Side-chain swaps in an antibody Fv against a DUF4880 domain-containing protein

We start with an antibody Fv, its heavy chain (HC) and light chain (LC) modelled against a DUF4880 domain-containing protein from Burkholderiales. Every structure and binding effect here comes from prediction, not from a laboratory test.

Target: METNEWIARCSARLHAQWPRLHREQRDEVARDLWHDQRWQQSEPEVAVVEWLSQGIPVPVGTQL

Starting design: VH: EVQLVESGGGLVQPGGSLRLSCAASGFTFSSYDMHWVRQAPGKGLEWVASIDPSDGDTYYADSVKGRFTISADTSKNTAYLQMNSLRAEDTAVYYCARDNYTLMGALDYWGQGTLVTVSS VL: DIQMTQSPSSLSASVGDRVTITCRASQSIFYILAWYQQKPGKAPKLLIYSATSLQSGVPSRFSGSRSGTDFTLTISSLQPEDFATYYCQQSLSELWTFGQGTKVEIK

Predicted structure:
């Protein structure tokens, strides 16, 4: 699956699961999830539900 | 330092109108949703309204929909709550608060509140 | 609307006690729940975000947990400054809701 397709599907599923997370923020989260090794091999819809279920805070930037 | 300062509260008769202001400083105003939360005397917290200052999207509690209007002026870093057709049950301290999505939509900074009293 | 039901409505405890407050959501909200502390005459203060994460500057005696739609705020050793009312709040849906609050009184 192309990176852009994965990110777009992820962002769309975030919107369905968390309506109050607006577009800019859910696109950023989707990009961050793509770059996290835990999620790259998952379908984007699975990654979203698993991420939400684990209670991992939304990263602000990717700096460590 | 993040600061939120409410103003515009006071005594008003039923059916009257009042406009609250929330002056924000210390952060990029357009990057955060702004909320109004109220607390009637001796009661709990009640979410009232929110606005995304970047695109003007708004949400309202059913108890105020059609009577209250939230707005924002990004050039002044200020959110407003226009309250029309006020009722006795609108008597409360009104807080403004900032929504930080990096904390899963938690309200991380609050103003000190402004009192609205609706009484004959 | 997602209803948030807190229990108990109030409690009294001694300094040093372990205190637990629960909040139940009427439907799944994942971990999208916050806890606030409010002292008399003051604005609320964020304690816990994402159900389990401690806000910066909050003492480590505060902790949060989740089991399904049941959420718990725990104060491991109650201090005199913890006299306050505590609220849970969900921010998942379009309409945000708070629990009705739990008043903690020090004996």

Numbering runs sequentially along each chain. The Fv sits on a target loop, W18 to H22. HC M104, LC I32 and LC L92 surround target W18, while HC S50, HC Y59, LC E94 and LC W96 meet target R20. Nearby, LC F30 and Y31 cover target L52 to G55. Each trial modifies the best design so far, which we call the reference.

Trial 1. In the HC Y59E, LC E94K variant, the predicted interaction with the target is weakened. Both original residues lie against target R20, and the model cannot place the variant reliably. Losing an aromatic surface and putting lysine beside arginine could each hurt. The reference stays.

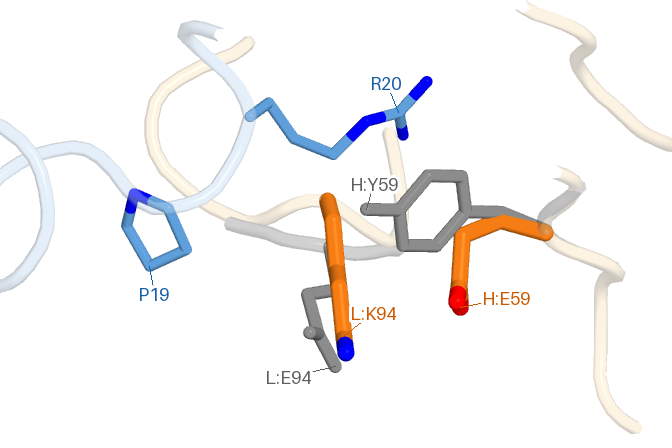
LC E94K and HC Y59E near target P19 and R20, with old side chains gray, new ones orange and target residues blue. Here and below, any dashes link polar atoms that lie close in one sampled model; some don't hold up in repeat predictions, and the text doesn't count them.

Trial 2. Now HC L103V, HC M104R and LC L92R: predicted binding goes up. The pose shifts. Both arginines replace greasy contacts with target W18: HC R104 hydrogen-bonds to target H22, and LC R92 to the side chain and backbone of target Q17. HC V103 grazes target V58, and HC D33 gains a salt bridge to target R20. Long hydrogen-bond donors seem to suit this polar rim, though the credit is shared. This becomes the reference.

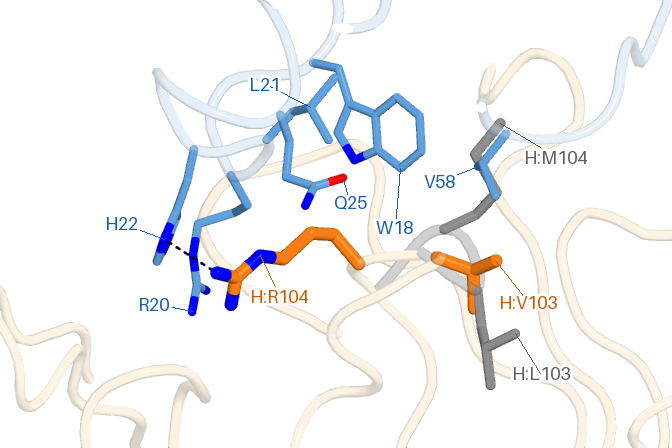
HC M104R and L103V around target W18, L21, H22 and V58.

Trial 3. Under HC D33T, LC I32D and LC R92L, the interface is expected to become much weaker. No dependable pose emerges. The swaps remove the acid paired with target R20 and the donor to target Q17, and put a charge where isoleucine touched target W18. Any of these could be costly.

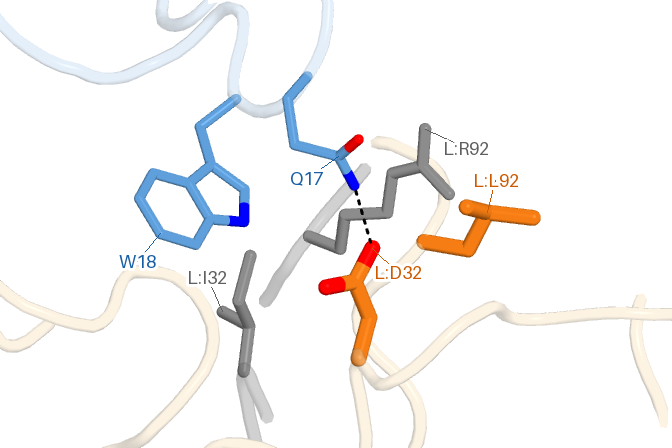
LC R92L and I32D beside target Q17 and W18.

Trial 4. With HC D33E, HC S50P and LC S50R, the modelled interaction is weakened. The variant's placement is uncertain. Glutamate keeps the charge facing target R20 but changes its reach, and proline lacks the hydroxyl that can bond to that arginine. LC S50 only brushed target V58.

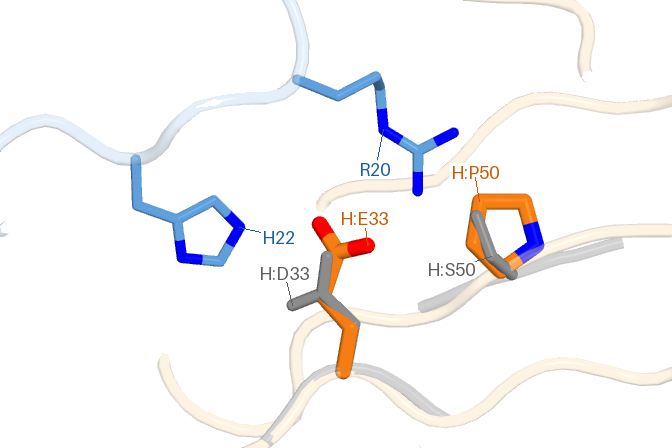
HC D33E and S50P near target R20 and H22.

Trial 5. Next, HC N100Q, HC R104N and LC I32F: predicted binding drops sharply. We get no trustworthy pose. Asparagine may be too short to reach target H22 as arginine did, and phenylalanine may crowd target W18. HC N100 had no lasting contact to lose.

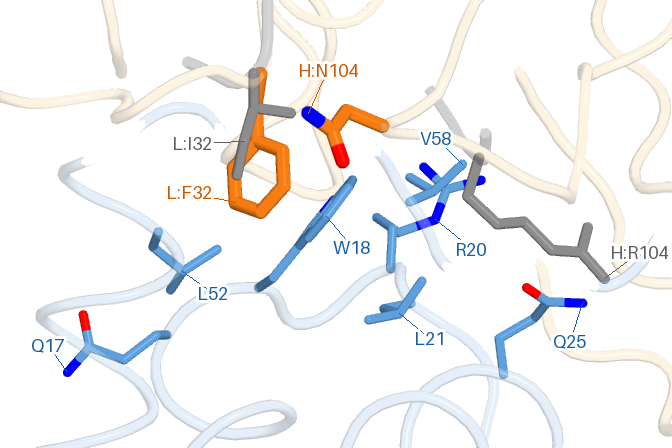
HC R104N and LC I32F with target W18, R20, L21 and Q25.

Trial 6. Under HC T102Q, HC R104M and LC I32Y, the computed interface becomes far weaker. The model settles on no clear arrangement. HC T102 had bonded to the backbone of target G61, methionine cannot replace arginine's bond to target H22, and another ring goes in beside target W18.

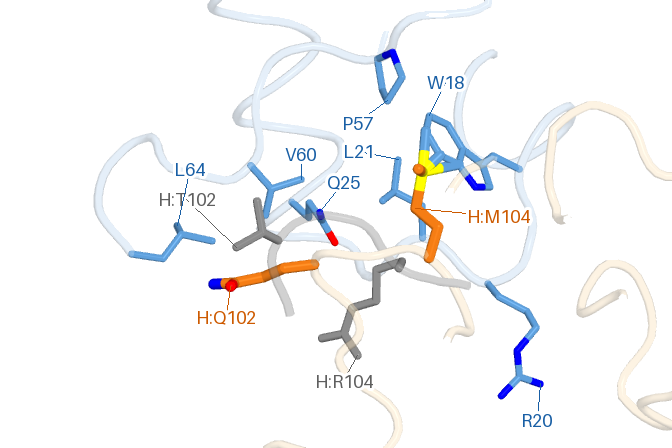
HC R104M and T102Q among target W18, L21, Q25 and V60.

Trial 7. In the LC R92L, LC L95P variant, the predicted interaction is greatly weakened. Its pose is unresolved. Leucine cannot make arginine's bonds to target Q17, but the starting design docked with leucine there, so proline may also matter, perhaps by bending the loop.

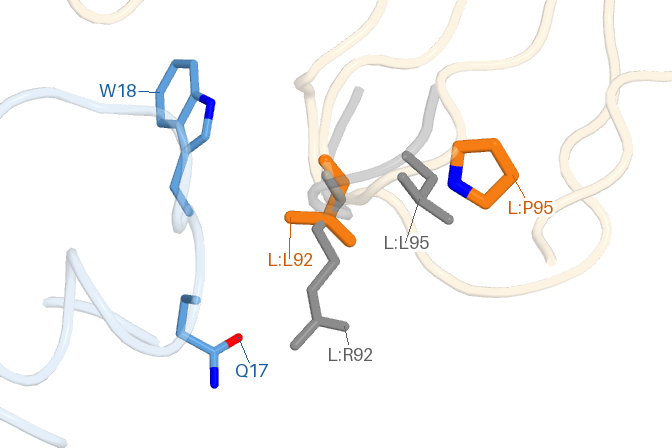
LC R92L and L95P with target Q17 and W18.

Trial 8. Take HC N100F and HC Y101R: expected binding falls steeply. HC Y101 had rested on target Q63 and bonded through its backbone to target Q25, while HC N100 had no stable partner. Without a reliable new pose, the contacts cannot tell us why.

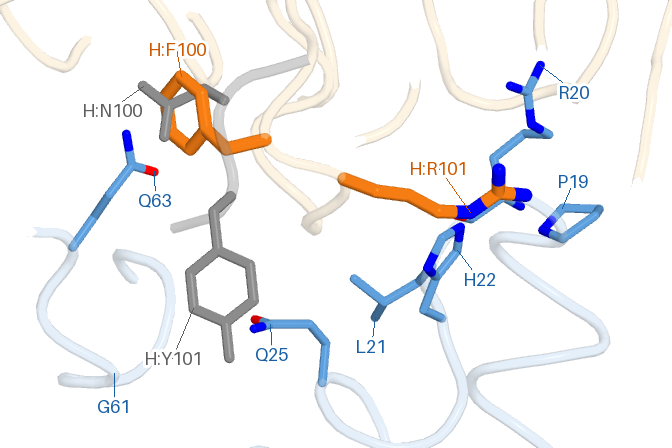
HC Y101R and N100F near target H22, Q25 and Q63.

Trial 9. Under HC Y101S and HC T102R, the predicted interface is neither clearly stronger nor weaker. The pose moves. Serine only skims target R20 to H22, while arginine trades threonine's bond to target G61 for contact with target H22 and Q25 and a salt bridge to target E24. Gains may offset losses, so the tyrosine is not indispensable. The trial 2 reference stays.

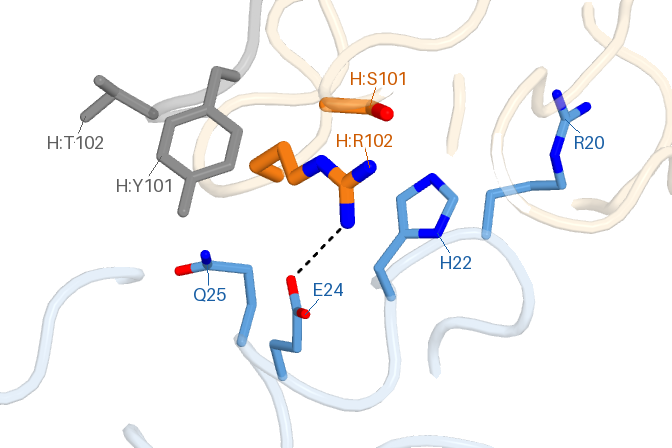
HC T102R and Y101S with target R20, H22, E24 and Q25.

Trial 10. With HC D33Y, HC V103Y and LC I32L, the modelled interaction is much weakened. The complex cannot be placed with confidence. A bulky neutral ring replaces the acid serving target R20 and H22, another replaces valine near target V58, and leucine reshapes the surface against target W18.

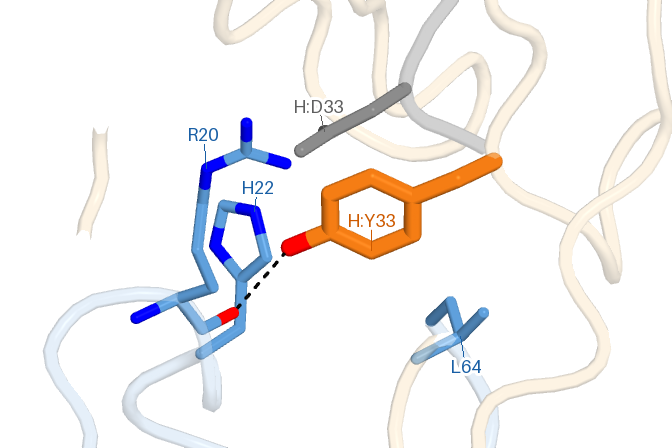
HC D33Y near target R20 and H22.

Trial 11. Now HC D52E, HC T58I and HC N100T: predicted binding rises. Aspartate had bonded to target H22; the longer glutamate still touches it and forms a salt bridge to target R20, as HC D33 loses its own. HC S54 and D55 gain hydrogen bonds to target H22. The other two swaps make no steady contact, so glutamate's reach is a plausible, unproven cause. All three carry forward.

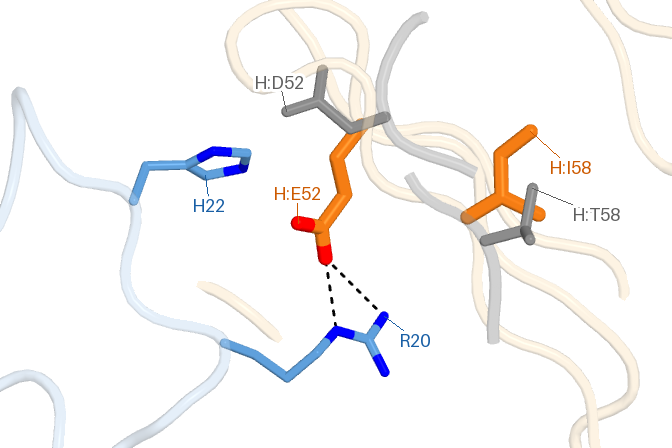
HC D52E and T58I with target R20 and H22.

Trial 12. Under HC S54R and LC L95S, the interface is expected to become stronger. Serine's bond to target H22 gives way to light arginine contacts with target H22, E24 and Q25, and HC D55 gains a bond to the backbone of target R23. Positive charge near the target's glutamate may help; LC 95 stays out of contact. We keep both swaps.

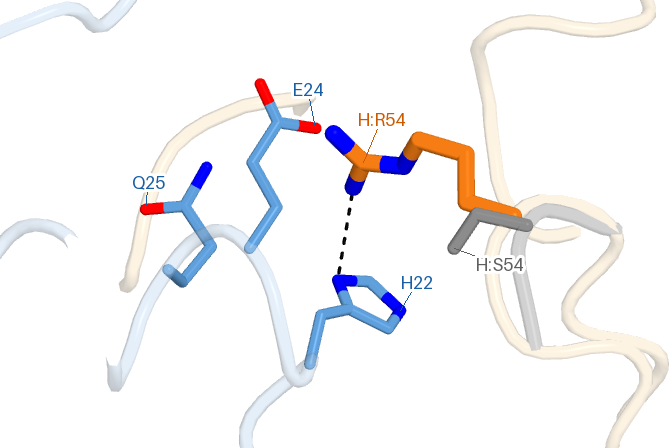
HC S54R beside target H22, E24 and Q25.

Trial 13. In the HC Y32H, LC S91G, LC R92K variant, the computed interaction is greatly weakened. Glycine retains the backbone bond to target W18, and HC 32 has no steady contact either way. Lysine loses arginine's hydrogen bonds to target Q17 and merely grazes the loop, suggesting that charge alone cannot replace the guanidinium group.

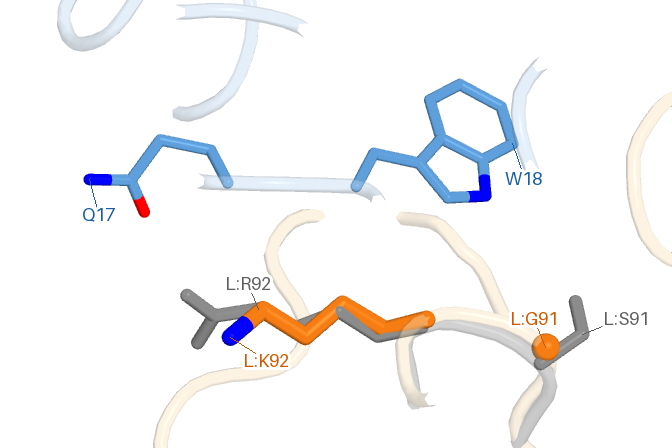
LC R92K and S91G beside target Q17 and W18.

Trial 14. Consider HC D33A, HC I58T and HC V103F: predicted binding goes down. Phenylalanine exchanges valine's contact with target P59 for target W18, W51 and I56. But alanine loses the hydrogen bond to target H22, and HC D55 lets go of target H22 and R23. HC 58 remains uninvolved. The added packing apparently cannot repay the polar losses.

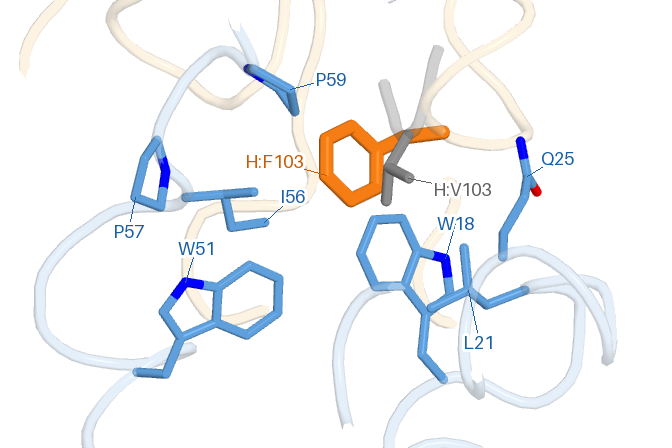
HC V103F among target W18, W51, I56 and P59.

Trial 15. Under HC A106G and LC S91Y, the modelled interface becomes stronger. Tyrosine keeps serine's backbone bond to target W18 and adds packing against it, a natural fit for an aromatic ring. HC Y101 now meets target H22, and HC V103 meets target I56. Glycine makes no steady contact but could help indirectly. This is the new reference.

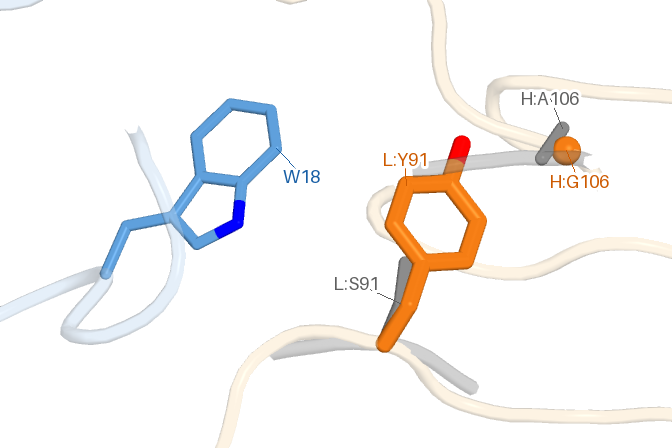
LC S91Y and HC A106G with target W18.

Trial 16. In the HC P53T, HC D108A variant, the predicted interaction is essentially preserved. Neither position holds the target before or after, although LC E94 regains a contact with target P19. The reference stays.

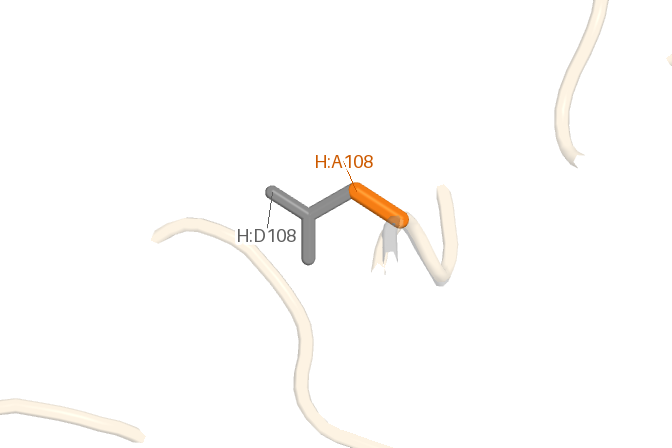
HC D108A, with no target residue close enough to be drawn.

The best design is that of trial 15. It carries HC D52E, S54R, T58I, N100T, L103V, M104R and A106G, with LC S91Y, L92R and L95S. Its predicted binding is far better than the start's, with moderate confidence in the interface.

Final design: VH: EVQLVESGGGLVQPGGSLRLSCAASGFTFSSYDMHWVRQAPGKGLEWVASIEPRDGDIYYADSVKGRFTISADTSKNTAYLQMNSLRAEDTAVYYCARDTYTVRGGLDYWGQGTLVTVSS VL: DIQMTQSPSSLSASVGDRVTITCRASQSIFYILAWYQQKPGKAPKLLIYSATSLQSGVPSRFSGSRSGTDFTLTISSLQPEDFATYYCQQYRSESWTFGQGTKVEIK

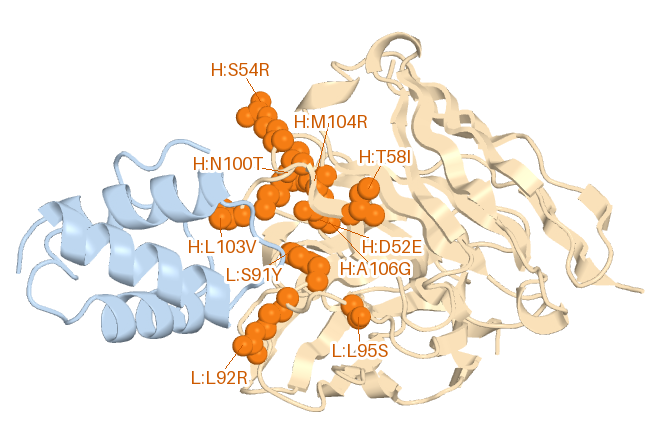
The final complex, target pale blue and binder pale orange, with side chains that differ from the start as orange spheres.

So what does this target want? The predictions favor aromatic and compact hydrophobic side chains around target W18: LC Y91, LC I32 and HC V103. For target R20, they favor an acid at HC 52 and a hydroxyl at HC 50, flanked by HC Y59, LC E94 and LC W96. Target H22 takes hydrogen bonds from HC D33 and D55. Arginines suit the edges, with LC R92 bonding to target Q17 and HC R54 ending in a salt bridge to target E24. LC F30 and Y31 cover the patch from target L52 to I56.

The predictions argue against replacing HC D33, LC I32 or LC R92, even conservatively. Variants that give up HC R104 also fare badly, although it has no steady contact in the final model. Because every trial combines swaps, these preferences remain inferences.